# A nanobody interface with protein adenylyltransferase

Target, protein adenylyltransferase: MYVIETLRRHGKEIRERFSVRRMGVFGSYARGDQREGSDVDILVEFDKPTFDNFMDLSIYLKDLLGKEVDLVTPNSLSPYIRPMVEKEVVWCG

Starting nanobody (each chain numbered sequentially): EVQLVESGGRLVRTGGSLRLSCAASGYTFGNYESGWFRQAPGKEREVVAAILLRSGLAWYADSVKGRFTISRDNAKNTVYLQMNSLKPEDTAVYYCARPGDFYYSDDWEKSMAYWGQGTQVTVSS

This is the structural model for those sequences.
Amino acid sequence: MYVIETLRRHGKEIRERFSVRRMGVFGSYARGDQREGSDVDILVEFDKPTFDNFMDLSIYLKDLLGKEVDLVTPNSLSPYIRPMVEKEVVWCG
Amino acid sequence: EVQLVESGGRLVRTGGSLRLSCAASGYTFGNYESGWFRQAPGKEREVVAAILLRSGLAWYADSVKGRFTISRDNAKNTVYLQMNSLKPEDTAVYYCARPGDFYYSDDWEKSMAYWGQGTQVTVSS
Repeated sequence: MYVIETLRRHGKEIRERFSVRRMGVFGSYARGDQREGSDVDILVEFDKPTFDNFMDLSIYLKDLLGKEVDLVTPNSLSPYIRPMVEKEVVWCG
Repeated sequence: EVQLVESGGRLVRTGGSLRLSCAASGYTFGNYESGWFRQAPGKEREVVAAILLRSGLAWYADSVKGRFTISRDNAKNTVYLQMNSLKPEDTAVYYCARPGDFYYSDDWEKSMAYWGQGTQVTVSS
């Protein structure tokens, strides 16, 4: 549970620094059934998606959480998977 | 550039099981999903299952829910389709596919940039 709390605590910096509109956790860390070494699955919506914002956020989150991060945007998800992600995501701000 | 190779299709009896494999080589930006499609004789190709490769989150068409399982082994860069309780209606050529970079189409099949050659599954009565 520290992942979601940590992300919420840093929400202002994340939004301002990386142009994030909102960000959430899905997958095992959202369900609470993660195993040691599980990647943190993160859904991000950018106000202005750029390669730099995507990559810089990925690096920042890996450093912040001390874990591997799988960062995805809604447009990178199929119409089959996207609703499932959106249904389970726990928004962090 | 991604290249996909399916294997494992064969003749099985109704009620039987079969595992298909899709070995991938290469990588492209935004290639987060893989899907299985099938095309029966005289029918349009349809989506069977999809998986988000990193998380393992999976979706299934209603016709196969509870009988088929899509999975992946990221170390082998391989996606599997375990097919149980097979029915004659499952007879088709099965294709694995992956989208290109980002895609924006509600027609996911048209967003697929990489396709395997297909593997024939035949389920006898």

Every structure and effect on binding described here was a computational judgment about a modelled interface, and none was measured.

## CDR1 and CDR2 around target S78 and Y80

F29L/E33I/D106N made predicted binding much weaker than in the starting design. Binder E33 had hydrogen-bonded to target S78, including its backbone, while binder F29 lay against target F54 and binder D106 grazed target P79. The candidate could not be placed reliably. Isoleucine's side chain cannot form hydrogen bonds, which made E33I a plausible but unproven cause.

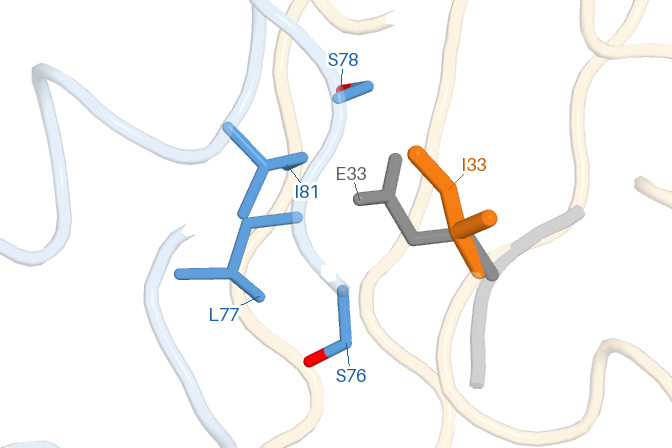
E33I is overlaid on the earlier pose near target S78 and I81, with the old side chain gray, the new one orange and target residues blue. Dashes in these pictures mark polar contacts in a single prediction; the description keeps to bonds found in a majority of the models.

Given Y32L/W59I, binding was expected to be greatly diminished. Binder Y32 had rested on target V72 and S76, and binder W59 on target Y80 and M84. No dependable pose emerged, perhaps because smaller aliphatic side chains could not cover the same surface as the rings.

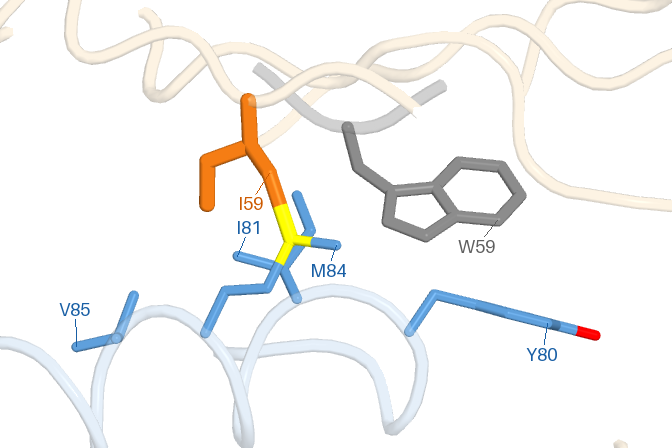
W59I is shown with target Y80, I81, M84 and V85.

If R54F/A58F were made, binding would probably be severely compromised. The first substitution removed the charge behind a salt bridge to target D39, and the second added bulk where alanine had only brushed target I81 and M84. Either might explain why the binder's placement became uncertain.

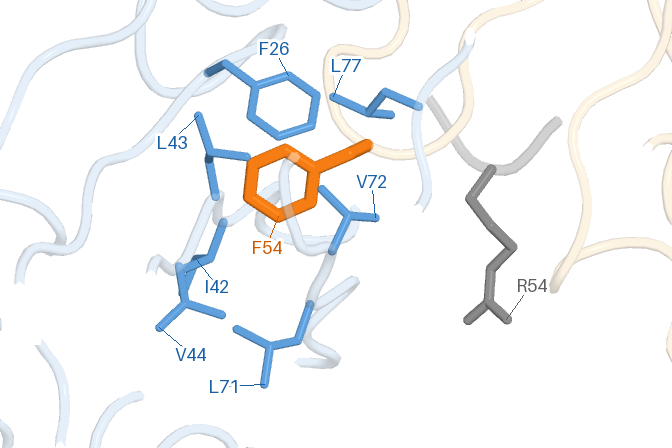
R54F is superimposed on the earlier pose with target F26, V72 and L77.

## CDR3 and its neighbors along the target's S78 loop

W59I/W108Q likely gave a far poorer binder than the current lead, still the starting design. Both tryptophans had contacted target Y80, and binder W108 also covered target S78 and P79. No trustworthy pose remained, suggesting that this patch favored broad rings.

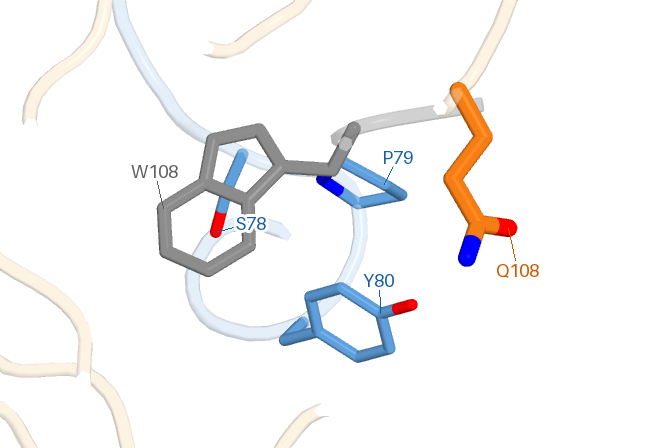
W108Q is laid over the earlier pose beside target S78, P79 and Y80.

R54P/A58V/Y103R weakened computed binding sharply and left the binding geometry unresolved. Binder A58 and Y103 had made only glancing contacts, the latter with target N75. R54P was the more obvious suspect, since proline restricts the backbone and cannot form a salt bridge with target D39.

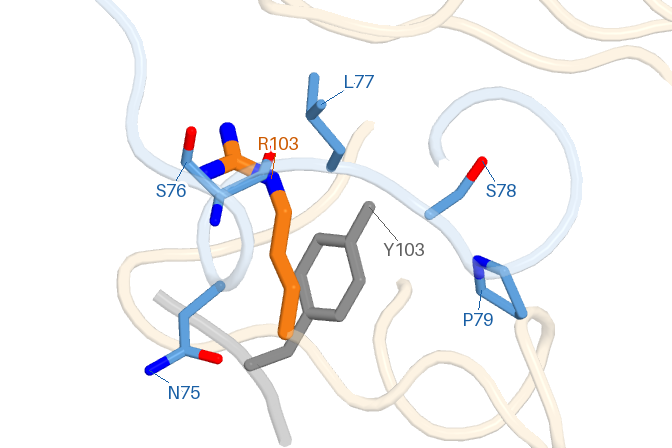
Y103R is mapped onto the earlier pose beside target N75 through P79.

With L52T/S105Y, much poorer binding was expected. Binder L52 had nestled against target F26, L77 and I81, whereas binder S105 had no lasting contact. Threonine may have been too short for this hydrophobic patch, or tyrosine may have disturbed CDR3, but there was no reliable pose to distinguish these possibilities.

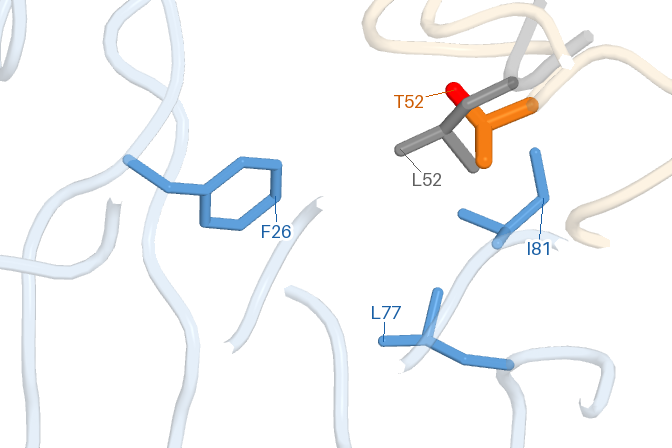
L52T appears with target F26, L77 and I81.

Were E33N/Y103L introduced, binding would probably suffer badly, and the prediction found no convincing placement. Asparagine is polar but shorter than glutamate and uncharged, so it may have failed to reproduce the hydrogen bonds to target S78. Losing the binder's ring near target N75 could also have contributed.

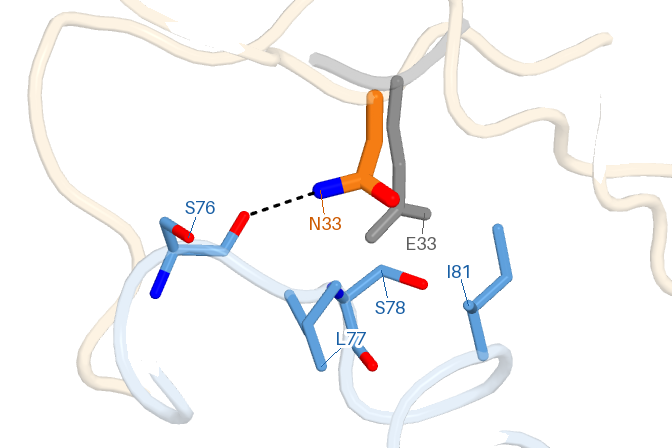
E33N is drawn with target S76, L77, S78 and I81.

W108Y/K110A was predicted to be on par with the current lead and was not carried forward. Binder Y108 kept the contacts with target S78 and Y80 but lost P79, and binder Y104 no longer rested on target N75. Binder position 110 had no steady partner before or after. A smaller aromatic therefore seemed adequate at 108.

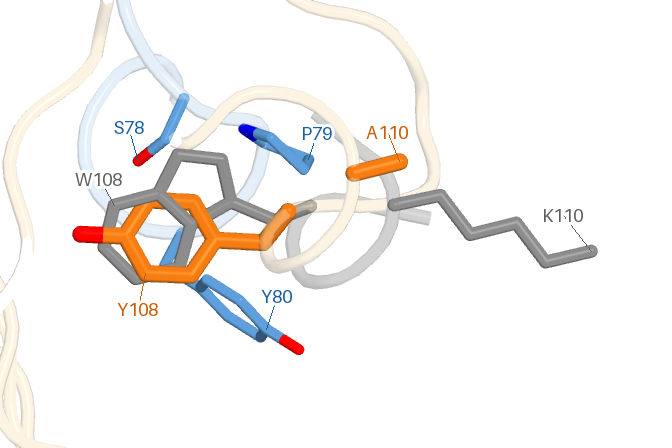
W108Y/K110A is shown with target S78, P79 and Y80.

## The polar contacts of binder E33 and R54

Y32L/E33Y/L57F made modelled binding far weaker, with no credible pose. The candidate removed a ring beside target V72 and S76, replaced the carboxylate bonded to target S78, and enlarged the side chain against target M84. Lost hydrogen bonds and crowding were both reasonable explanations.

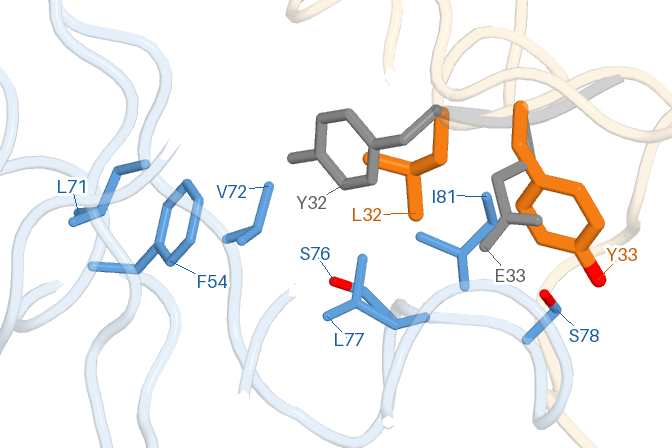
E33Y and Y32L are overlaid on the earlier pose near target V72, S76 and S78.

Given E33W/W59Y, binding was expected to fall steeply. Tyrosine preserved aromatic character at the position facing target Y80 and M84, but a bulky indole was probably a poor replacement for the glutamate at target S78. The complex was too uncertain to confirm this.

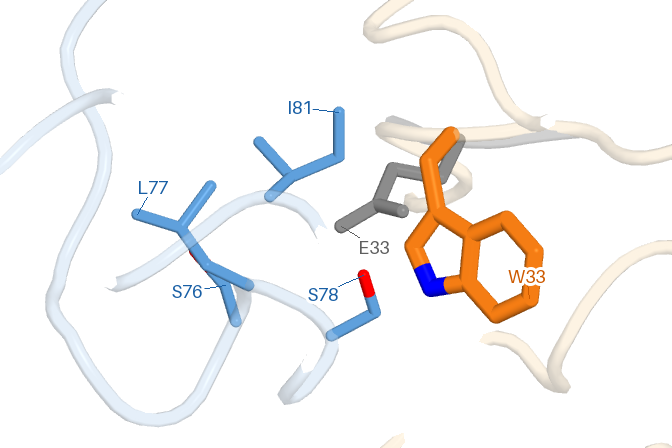
E33W is placed on the earlier pose with target S78 and I81.

If Y32F/R54P/D106N were made, binding would probably be heavily impaired. Y32F and D106N were chemically mild, whereas proline again removed the partner of target D39. The binder had no well-defined placement, consistent with a need for its R54, although that substitution was never tested alone.

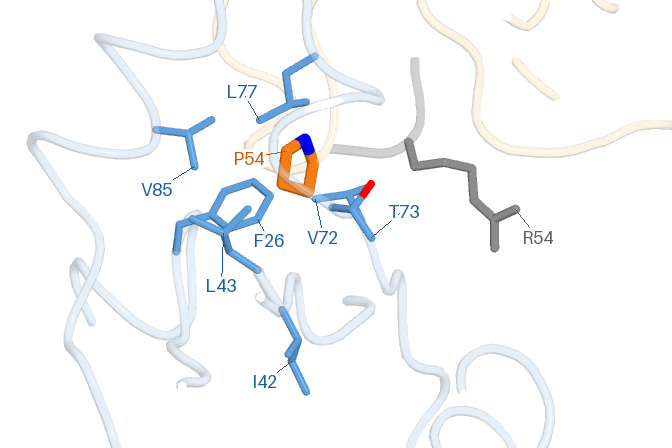
R54P is superimposed on the earlier pose with target F26, V72 and L77.

R54K/W59I/W108Q was predicted to bind far worse than the current lead and gave no settled pose. Lysine kept a positive charge for target D39, but both rings around target Y80 were gone. That double loss had already fared badly, so this candidate said little about lysine.

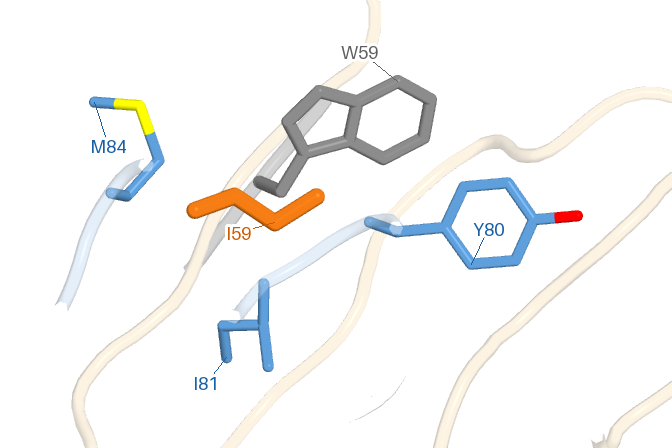
W59I is drawn beside target Y80, I81 and M84.

E33M/R54K greatly weakened predicted binding, again without a reliable arrangement. Methionine has roughly glutamate's reach but lacks its oxygens for bonding to target S78. Lysine, in turn, lacks arginine's flat guanidinium group and may have suited target D39 and D70 less well.

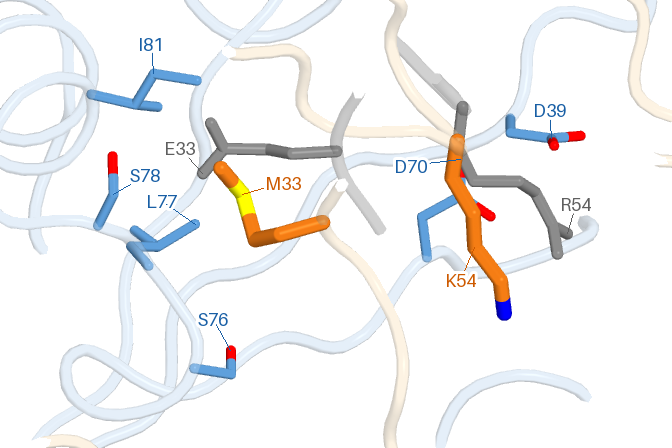
E33M/R54K appears with target D39, D70, S78 and I81.

## CDR2 near target D70 and CDR3 near target N75

Given L52R/D101G, binding was expected to improve, and this candidate became the current lead. Binder R52 gave up leucine's contacts with target F26 and I81, kept L77, and formed a salt bridge with target D70. Binder Y32 lost its contacts with target V72 and S76, and binder Y104 its packing against target N75. The new charge pair may have outweighed these losses. Binder position 101 had no steady contact either way, but glycine could have helped by freeing the CDR3 backbone.

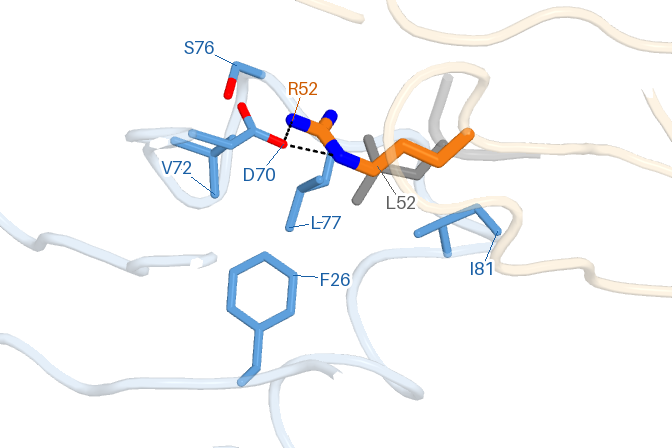
L52R is shown with target F26, D70, L77 and I81.

If R52P/R54Q/Y104D were made in this new lead, binding would probably be far worse. The substitutions removed the charges paired with target D70 and D39. They also replaced binder Y104, which had lain along target S76, L77 and S78 and shared a backbone hydrogen bond with N75. No dependable pose was found, plausibly because both binder loops lost support, and the candidate was dropped.

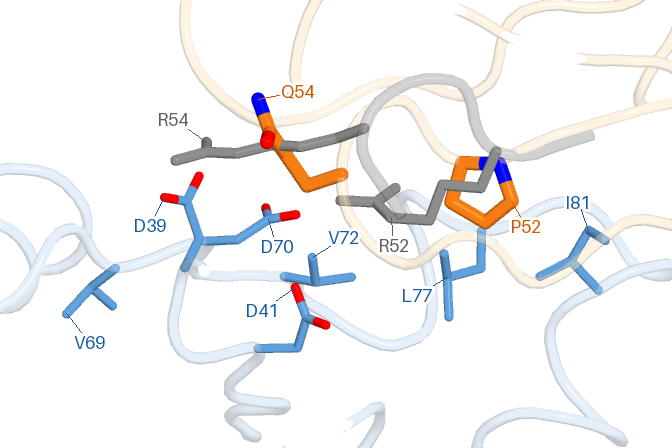
R54Q and R52P are drawn with target D39, D41, D70 and L77.

R52H/Y104F/W108Y likely gave a far better binder than the current lead, and all three substitutions were kept. Binder H52 lost the salt bridge and only skimmed target D70, V72, L77 and I81. Binder F104 kept the backbone hydrogen bond and extended its contacts to target P79, while binder Y108 covered target S78, P79 and Y80 as tryptophan had. Elsewhere, binder L57 traded target I81 for F26, binder F102 gained target F54 and S76, and binder W59 lost target M84. The smaller side chains may have let the loops settle more snugly, but no single substitution could be credited.

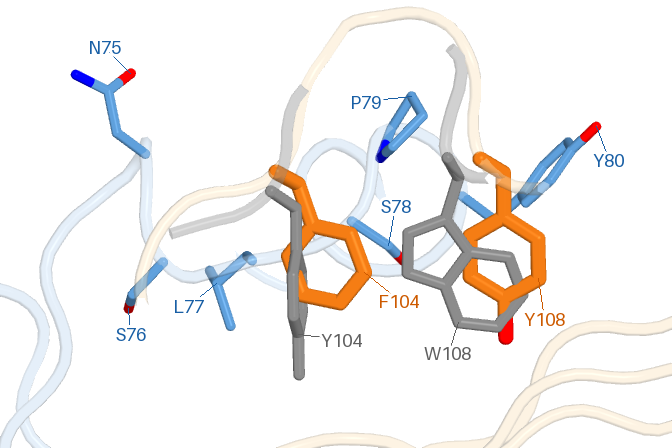
Y104F and W108Y are shown along target N75 through Y80.

## The interface as a whole

The best design carried L52H/D101G/Y104F/W108Y relative to the start and was predicted to bind far better, with a confidently modelled interface.

Final nanobody: EVQLVESGGRLVRTGGSLRLSCAASGYTFGNYESGWFRQAPGKEREVVAAIHLRSGLAWYADSVKGRFTISRDNAKNTVYLQMNSLKPEDTAVYYCARPGGFYFSDDYEKSMAYWGQGTQVTVSS

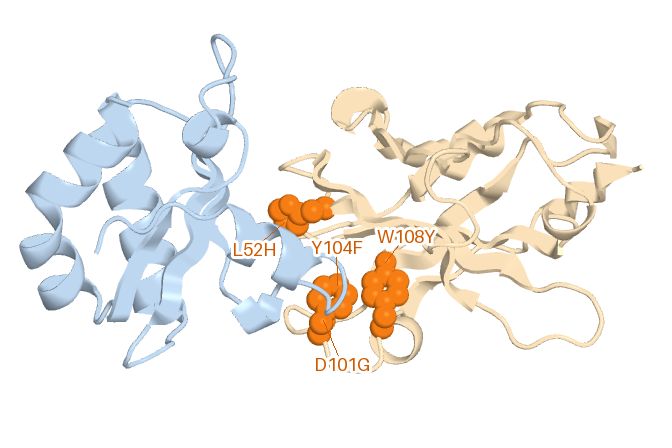
The whole final complex shows the target in pale blue, the binder in pale orange and side chains that differ from the start as orange spheres.

The predictions favored aromatic coverage of the target from N75 to Y80. Binder F102, Y103, F104 and Y108 lined this stretch, while binder W59 and framework V47 met target Y80. Tyrosine or phenylalanine served at binder position 104, and tryptophan or tyrosine at 108. Binder L57 added hydrophobic contact with target F26 and V85.

They also favored two polar anchors: binder E33, hydrogen-bonded to target S78, and binder R54, paired with target D39 and bonded to the backbone of target V69. Binder position 52 accommodated leucine, arginine or histidine, so a salt bridge there appeared optional.

Because substitutions always came in groups, the cautions remained inferences. The predictions argued against replacing binder E33 or R54, putting proline at 52 or threonine in its place, and removing the aromatic rings at binder positions 59, 104 and 108.